# Antibody Fv variants against the ribonuclease P protein component

The target was the ribonuclease P protein component from Mesoplasma florum.

Target sequence: MKNKKIIKKNFEFQEIISKQEFHRNSAFVIYYSKNDKGYFRYGISVGKKLGNAVTRNKIKRQIRMMIQDQIKILPEFSYDIVIIARNRMMQNSFDQNQKELNKLVVRFLK

Starting Fv, with heavy (HC) and light (LC) chains each numbered sequentially: VH: QVQLVQSGAEVKKPGASVKVSCKAFGYDFTDYVLHWVRQAPGQGLEWVGWILPYSGRTNYAQKFQGRVTMTRDTSISTAYMELSRLRSDDTAVYYCARLATDYIEDSIWGQGTMVTVSS VL: DIQMTQSPSSVSASVGDRVTIACRASESIDFFLNWYQQRPGKAPQLLIYAATALYSGVPSRFSGSGSGTDFTLTINSLQPEDFATYYCQQDASKNHTFGGGTKLEIK

Predicted structure:
């Protein structure tokens, strides 16, 4: 089953982001916080600066596709993350963005 | 409409404390960080700190650490800032505000509360 | 704390002029920089966020540029309503510090 470990509530985003612990590259910022749940959770934020609602929903779907295989390798780490799309990702191909996201996600394996 | 409404002006003597309130309207009070920013007469904006209304967690500028306390009452959508051991250089307009970030693409400010500290 | 330095502290200009205002951070803040306008007697209003993103309803004569430590707010073809004080503000750290401000006065 695809039991989604998705963070949706805005106050949860604020709690994670406010700690100002993050990894970043040209395409993404990943804010993170350790949790006590025994599994990895993620939220996705695509800002209005990246486009209209249709564009933003397309970007969210793309990021979900990019992270899904990574969820399987993260279950041993109790982290909440918020993935923020940066404007530069709009200039990249899907494959380039997937590589950029993976570079940040693998930092949690160490 | 989204709005932050603050308590009225205060006049205090040095050594006293002041507590300013900020009531939120038109949005879910617990969804956003609330900041306090002050501005002395003729001077620039100075960040005092923030509170996360959901959890009550706070962060204060080093300058105010030990003298400022930020609290909230979520049942009435109201935040408070208390500043103790007041000095004349604490004379300022105190604003509550939602500040912009790469995630928060908006900013809303209260009308400001003048706090005057004089002997 | 990350120190934000604005220059100049004031500038005199005429309607129609192009004005640039600088903001420098004491360490890299990437794109975590916002610009506010404050008219006399009013609370500040957001102009630009994430260094370059124009806030909804802000005229296109305003633009932001820069990343890292050096940022610029540009006002093209200055209008009478633009005479105000401008502040940069960083959100790269837990402390959301402001620059000292730049007062734009009519010449």
């Amino acid at each position: 089953m695809k039991n989604k470990k998705i963070i949706k509530k805005n106050f949860e985003f604020q709690e994670i982001i406010s700690k100002q612990e993050f990894h970043r590259n040209s395409a993404f910022v990943i804010y993170y916080s350790k949790n006590d749940k025994g599994y990895f959770r993620y939220g996705i934020s695509v800002g209005k600066k990246l486009g209209n609602a249709v564009t933003r929903n397309k970007i969210k779907r793309q990021i979900r596709m990019m992270i899904q295989d990574q969820i399987k390798i993260l279950p041993e780490f109790s982290y909440d993350i918020v993935i923020i799309a940066r404007n530069r990702m709009m200039q990249n191909s899907f494959d380039q963005n997937q590589k950029e996201l993976n570079k940040l996600v693998v930092r949690f394996l160490k | 409409q989204v709005q932050l409404v603050q308590s009225g002006a205060e006049v205090k003597k040095p050594g006293a404390s002041v507590k300013v309130s900020c009531k939120a309207f038109g949005y879910d009070f617990t969804d956003y960080v609330l900041h306090w920013v002050r501005q002395a007469p003729g001077q620039g904006l100075e960040w005092v700190g923030w509170i996360l209304p959901y959890s009550g967690r706070t962060n204060y500028a080093q300058k105010f650490q030990g003298r400022v306390t930020m609290t909230r009452d979520t049942s009435i959508s109201t935040a408070y800032m208390e500043l103790s051991r007041l000095r004349s250089d604490d004379t300022a307009v105190y604003y509550c505000a939602r500040l912009a970030t790469d995630y928060i693409e908006d900013s809303i400010w209260g009308q400001g509360t003048m706090v005057t500290v004089s002997s | 704390d990350i120190q934000m330095t604005q220059s100049p502290s004031s500038v005199s200009a005429s309607v129609g002029d192009r004005v640039t205002i600088a903001c420098r951070a004491s360490e890299s803040i990437d794109f975590f920089l916002n610009w506010y306008q404050q008219r006399p007697g009013k609370a500040p209003q957001l102009l630009i966020y994430a260094a370059t993103a124009l806030y909804s309803g802000v005229p296109s004569r305003f633009s932001g540029s820069g990343s890292g430590t050096d940022f610029t707010l540009t006002i093209n073809s200055l209008q009478p309503e633009d005479f105000a004080t401008y502040y940069c503000q960083q959100d790269a750290s837990k402390n959301h510090t402001f620059g000292g401000g730049t007062k734009l006065e009519i010449k």

All structures and effects on binding described here were computed predictions, not laboratory measurements.

1. The first candidate, HC E105D, was predicted to diminish binding relative to the starting template. In CDR-H3, the glutamate had lain against target G47 and K48, hydrogen-bonded to the backbone of K48 and K49, and formed a salt bridge with K49. Aspartate kept those polar links but left G47, while HC Y103 lost contact with target N10, F13 and S45. The shorter side chain may have held on only by shifting the loop.

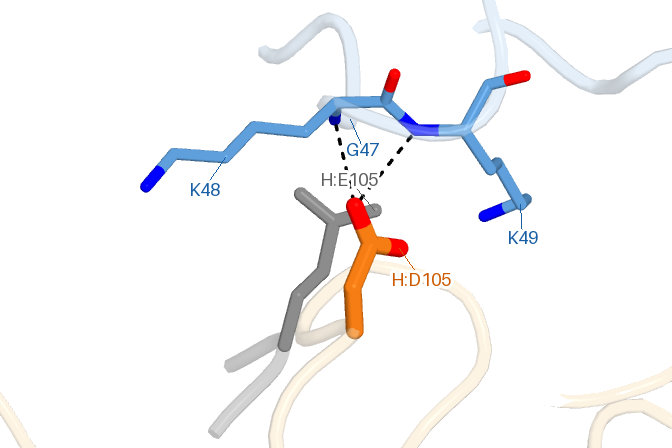
HC E105D beside target G47, K48 and K49, with the old side chain gray, the new one orange and target residues blue. Each close-up shows one of several predicted models, with close polar atoms joined by dashes; the text follows the consensus of the predictions, so the two can differ.

2. HC Y54T, in CDR-H2, was predicted to diminish binding sharply. The tyrosine had rested against target F11, and with threonine the complex could not be modelled reliably. A small, branched side chain was probably a poor substitute for a ring there.

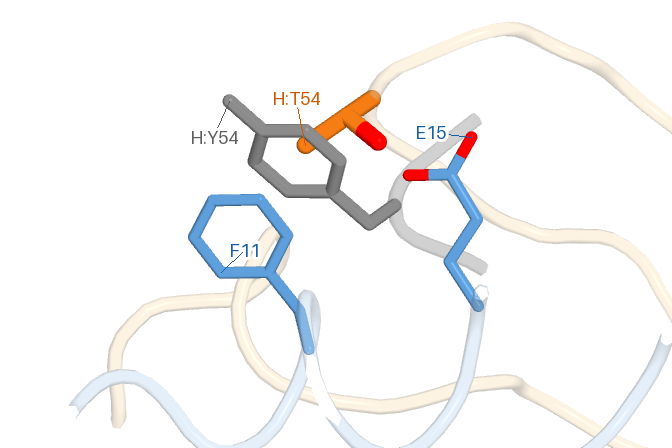
HC Y54T with target F11 and E15.

3. Combining HC Y103R + HC E105D + LC S93R greatly diminished predicted binding. HC Y103 had hydrogen-bonded to target N10 and nestled among F13, Q14, I17, S45 and I84, while the backbone of LC S93 had bonded to target Q20. No dependable structure emerged. Arginine's charge plausibly suited the partly hydrophobic site around HC 103 badly, but E105D had already been unfavorable alone, and the blame could not be divided.

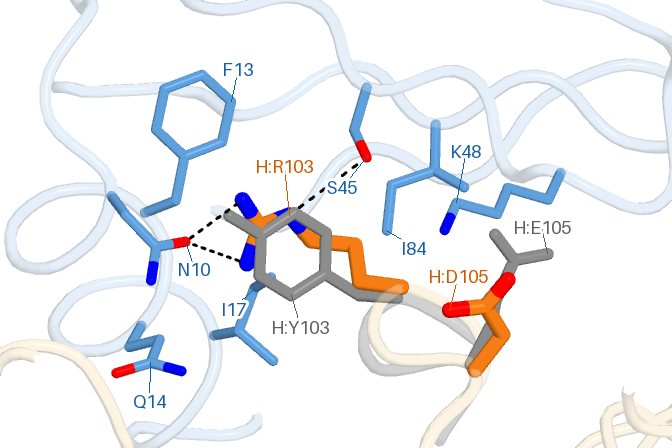
HC Y103R + HC E105D among target N10, F13, I17, K48 and I84.

4. With LC H96S, in CDR-L3, binding was expected to diminish severely. The histidine had only grazed target Q20, and the serine variant gave no trustworthy bound arrangement. Direct contacts did not explain so large a loss; perhaps the ring supported the antibody's own loops.

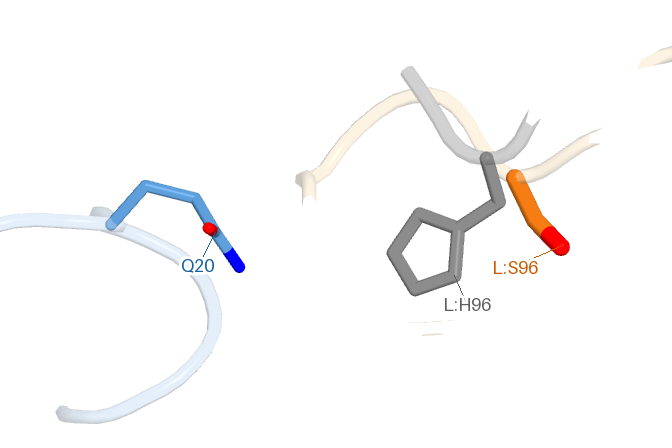
LC H96S near target Q20.

5. HC R57E, in CDR-H2, was predicted to boost binding. Arginine had formed a salt bridge with target E15 and hydrogen bonds to that residue's backbone and to S18. Glutamate gave these up for a salt bridge with target K19, despite lying near the like charge of E15. Pairing with the lysine apparently outweighed both the lost bonds and the repulsion. This candidate became the template.

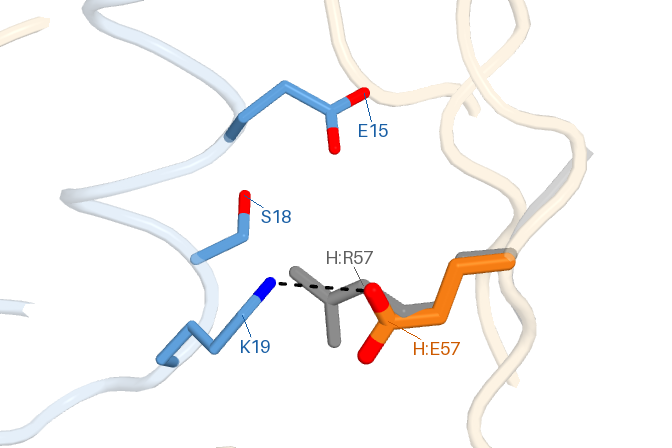
HC R57E with target E15, S18 and K19.

6. Predicted binding diminished with HC Y32H, in CDR-H1. Both rings merely brushed target Q14, so the cause may have been indirect. Although neighboring residues gained contacts with Q14, HC D31 lost a hydrogen bond to target N10, and HC Y103 drew away from target F13 and S45.

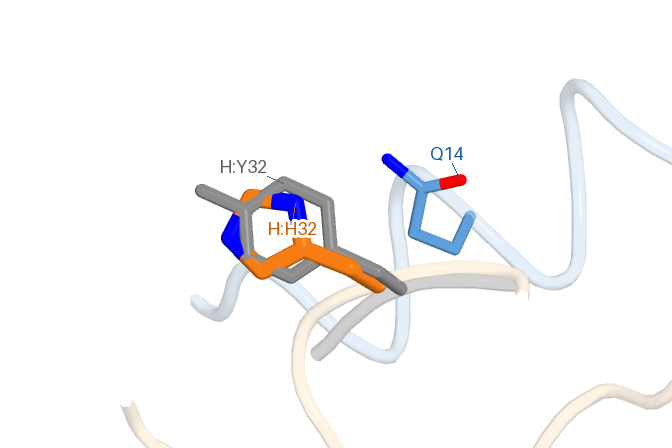
HC Y32H near target Q14.

7. Together, HC Y103H + HC I104T + LC S93T were predicted to boost binding slightly. Histidine stayed against target F13 and I17, gave up packing with Q14 and I84, and hydrogen-bonded to N10 and S45. The threonine at HC 104 bonded to target Q14, which isoleucine had hardly reached, while LC 93 remained at the fringe of target Q20. A better match to the polar groups around CDR-H3 may have helped, though this candidate could not single out any mutation. All three entered the template.

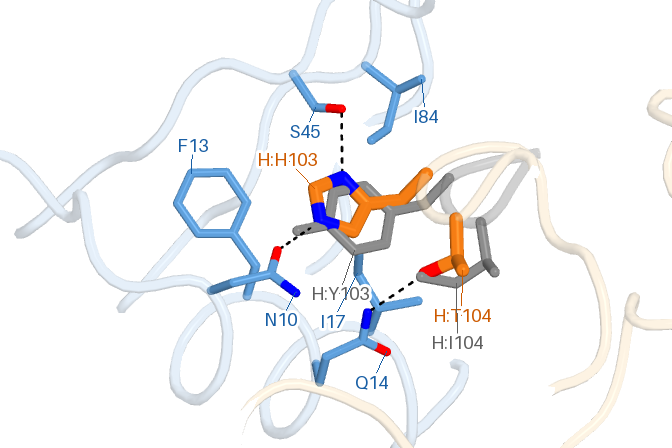
HC Y103H + HC I104T among target N10, F13, Q14, I17 and S45.

8. LC A92Y left predicted binding essentially unchanged and was not kept. In CDR-L3, tyrosine leaned on target F22, which alanine had scarcely met. However, LC F32 lost target V29 and HC E105 lost its bond to the target K49 backbone, possibly cancelling the benefit of the new aromatic contact.

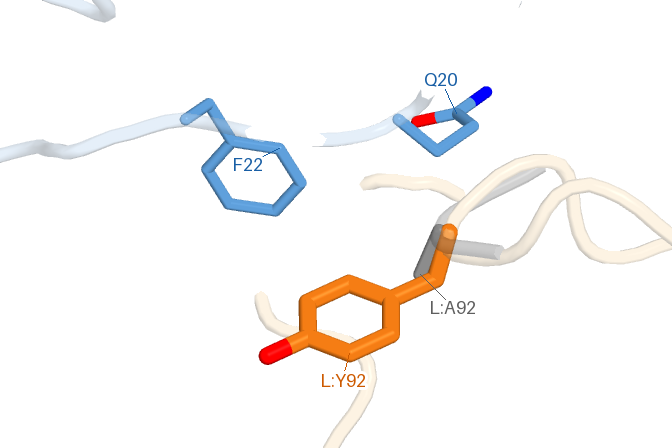
LC A92Y with target Q20 and F22.

9. For LC A53S, in CDR-L2, the prediction was no real change in binding. Alanine had sat against target K49, whereas serine only skirted K49 and N87. Some contacts elsewhere also dropped out, including the salt bridge from LC D30 to target R86, without evident cost. The template retained alanine.

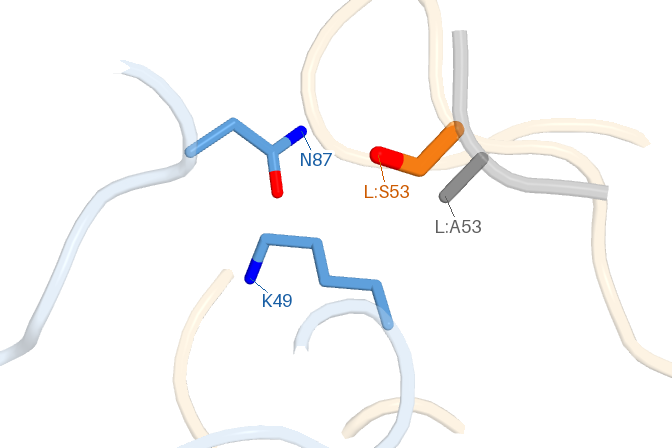
LC A53S with target K49 and N87.

10. LC F32Q was predicted to diminish binding. This CDR-L1 phenylalanine had covered target F22 and V29, a hydrophobic patch on the strands. Glutamine instead hydrogen-bonded to target Y31, while HC D102 lost its own bond to that residue. The exchange seemed to sacrifice nonpolar packing merely to give Y31 a different partner.

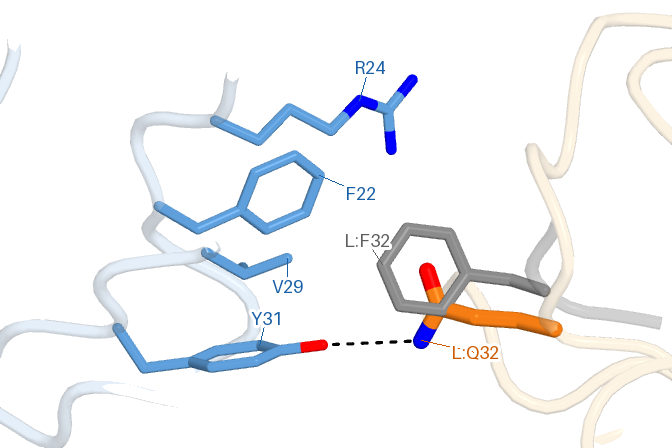
LC F32Q beside target F22, R24, V29 and Y31.

11. The candidate HC Y54N + HC D102Y + HC H103Y diminished modelled binding. Asparagine still touched target F11 and added a hydrogen bond to E15, although HC S55 lost its bond there. Tyrosine at HC 102 traded the hydrogen bond to target Y31 for contacts with K49 and I84. Tyrosine at HC 103 packed more broadly but no longer bonded to target S45. Losing the ring at HC 54 or the acid at HC 102 could have mattered, but neither mutation was tested alone.

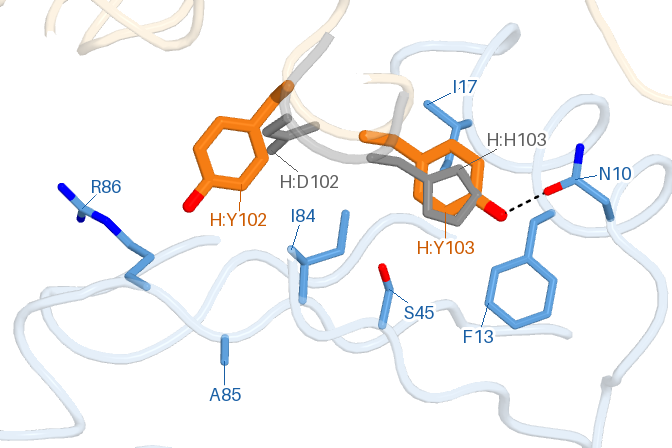
HC H103Y + HC D102Y among target N10, F13, S45, I84 and R86.

12. On its own, HC H103Y was predicted to leave binding about level. Tyrosine kept the contacts with target N10, F13 and I17, and replaced the S45 hydrogen bond with packing against Q14, S45 and I84. Either ring therefore seemed to fit. This suggested that the companion mutations mattered more to both the small gain in candidate 7 and the loss in candidate 11. Histidine stayed in the template.

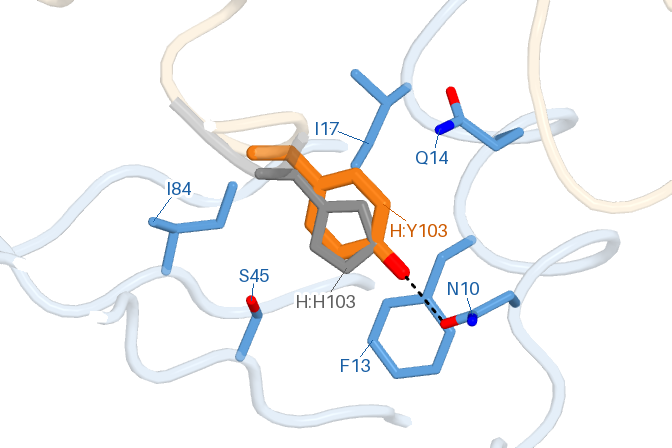
HC H103Y among target N10, F13, Q14, I17, S45 and I84.

13. HC V33I made little difference to expected binding and was not adopted. The CDR-H1 valine had rested on target Q14, but the larger isoleucine only skimmed Q14 and S18, and HC S55 lost its bond to target E15. Extra bulk apparently bought no closer fit to this helix.

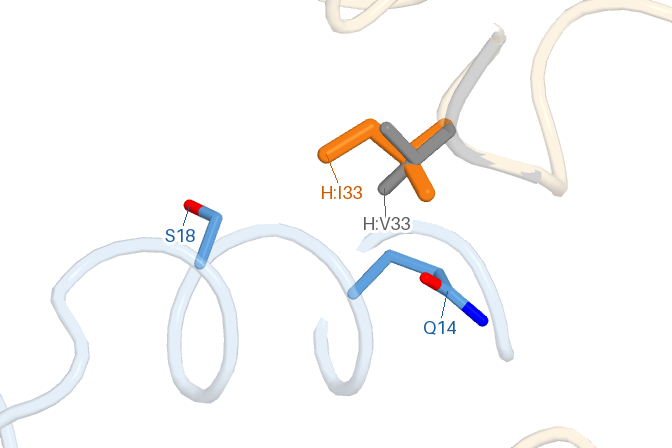
HC V33I with target Q14 and S18.

14. LC D30Q, in CDR-L1, was predicted to diminish binding markedly. Aspartate had formed salt bridges with target R24 and R86, whereas neutral glutamine only touched and hydrogen-bonded to R24. HC contacts with target Q14 and E15 also fell away. These arginines appeared to need a negative charge, for which a hydrogen bond was no substitute.

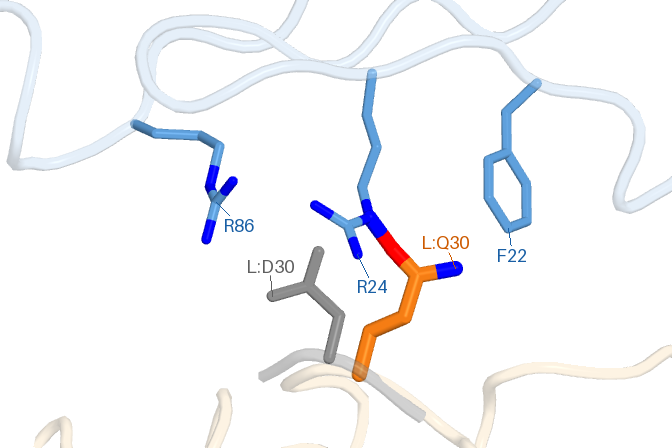
LC D30Q beside target F22, R24 and R86.

15. LC D91F, in CDR-L3, gave predicted binding a slight boost. Both residues hydrogen-bonded to target Q20 through their backbone, so the direct contact did not explain the gain. Elsewhere, HC D102 settled against target I84 and LC A50 left target K49, hinting at a small rearrangement of the loops. The mutation joined the template.

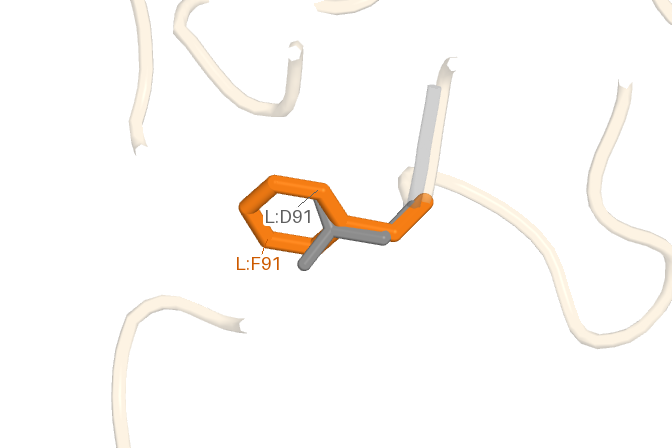
LC D91F, with no target residue near enough to be drawn.

16. Binding was predicted to diminish steeply with HC L52V + LC A53S + LC A92Y. The CDR-H2 leucine had spanned target Q14, E15 and S18, but valine reached only E15. Serine loosened the contact with target K49, and tyrosine again met target F22. Both LC mutations had been neutral on an earlier template, making reduced coverage of the helix the likeliest cause, although a combined effect remained possible.

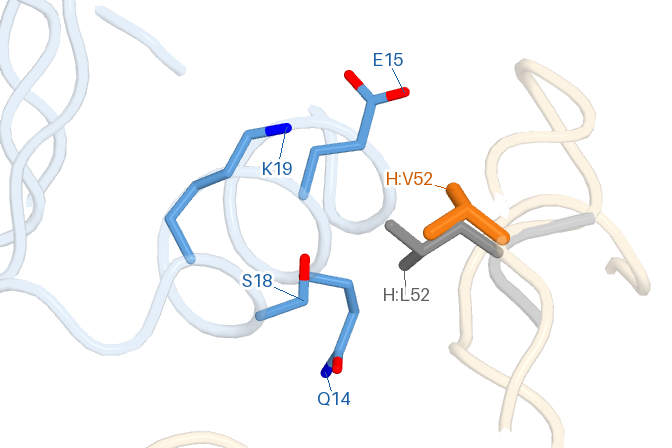
HC L52V beside target Q14, E15, S18 and K19.

17. On the current template, HC Y32H left computed binding much as it was. Both rings made only glancing contact with target N10 and Q14. HC E57 gained packing against target K19, while contacts with target S45, K49 and R86 thinned. The contrast with candidate 6 suggested that this mutation's effect depended on the surrounding sequence. Tyrosine was retained.

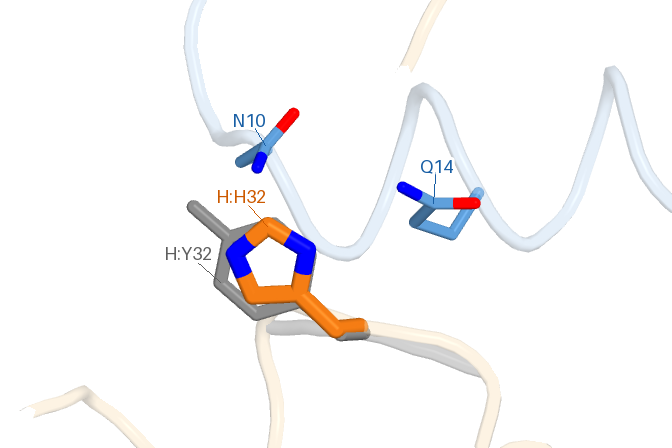
HC Y32H with target N10 and Q14.

18. LC A53S, repeated on this template, was predicted neither to boost nor to diminish binding appreciably. This time serine hydrogen-bonded to target K49 in place of alanine's packing. Losses elsewhere, including the LC D30 salt bridge to target R86, may have offset that bond. The template stayed as it was.

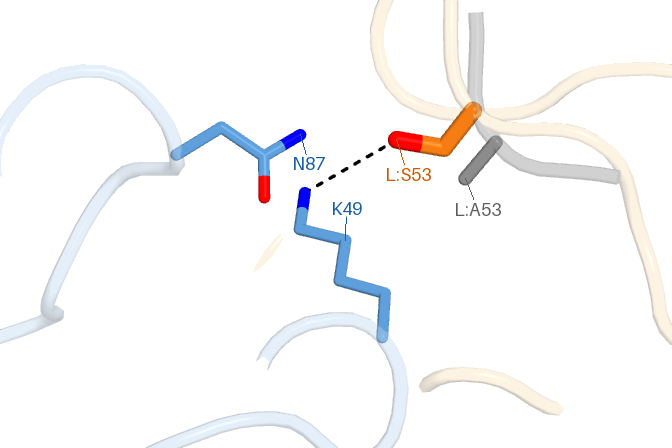
LC A53S near target K49 and N87.

19. HC E57R + HC D102Y + HC H103Y was predicted to diminish binding greatly. Arginine returned to target E15 and S18 at the expense of the K19 salt bridge. Tyrosine at HC 102 stayed against target I84 but bonded to R86 instead of Y31, and tyrosine at HC 103 lost the hydrogen bond to target S45. Given candidates 5 and 12, the charge reversal at HC 57 probably contributed and HC 103 probably mattered little; the share of D102Y remained uncertain.

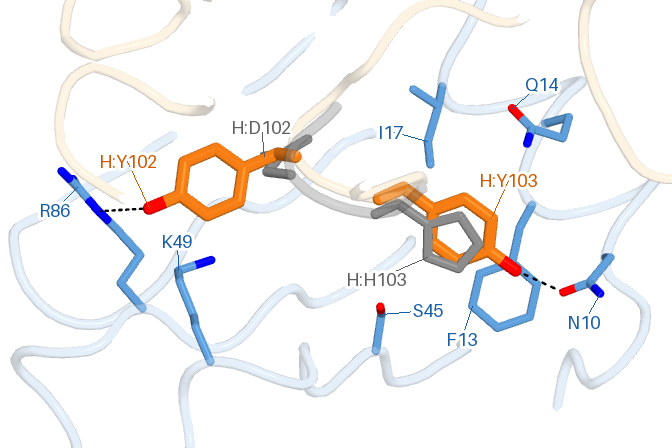
HC H103Y + HC D102Y among target N10, F13, S45, K49 and R86.

The best design overall was candidate 15, carrying HC R57E + HC Y103H + HC I104T + LC D91F + LC S93T. It was predicted to bind far better than the start, with a confidently modelled interface.

Final sequence: VH: QVQLVQSGAEVKKPGASVKVSCKAFGYDFTDYVLHWVRQAPGQGLEWVGWILPYSGETNYAQKFQGRVTMTRDTSISTAYMELSRLRSDDTAVYYCARLATDHTEDSIWGQGTMVTVSS VL: DIQMTQSPSSVSASVGDRVTIACRASESIDFFLNWYQQRPGKAPQLLIYAATALYSGVPSRFSGSGSGTDFTLTINSLQPEDFATYYCQQFATKNHTFGGGTKLEIK

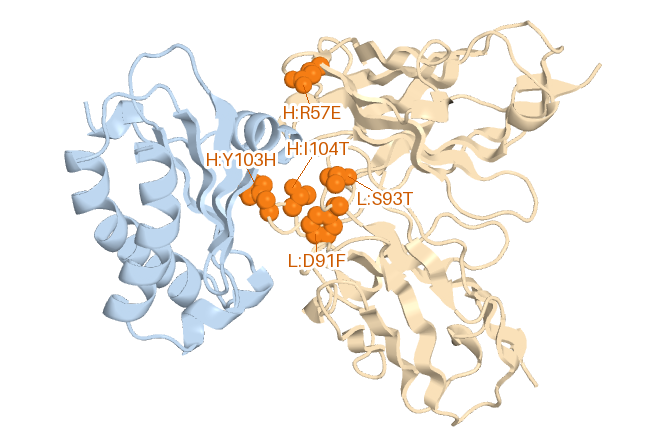
The whole final complex, with the target pale blue, the binder pale orange and side chains that differ from the start as orange spheres.

Overall, the predictions favored acidic side chains facing the target's basic residues: LC D30 at R24 and R86, HC E57 at K19, and HC E105 at the K48–K49 loop, where glutamate did better than aspartate. An acid without such a partner, LC D91, could give way to phenylalanine.

They also favored substantial nonpolar side chains, with HC Y54 on target F11, LC F32 on target F22 and V29, and probably HC L52 along the helix. In CDR-H3, either histidine or tyrosine at HC 103 suited the site by target F13 and I17. Less certainly, small hydrogen-bonding residues suited HC 102 and HC 104, facing target Y31 and Q14 respectively.

The predictions argued against neutralizing LC D30, restoring arginine at HC 57, or replacing the rings at HC 54 and LC 32 with smaller polar groups. They also disfavored serine in place of LC H96, despite that histidine's minimal contact with the target. Added bulk at HC 33 or LC 92, or a hydroxyl at LC 53, offered no predicted advantage.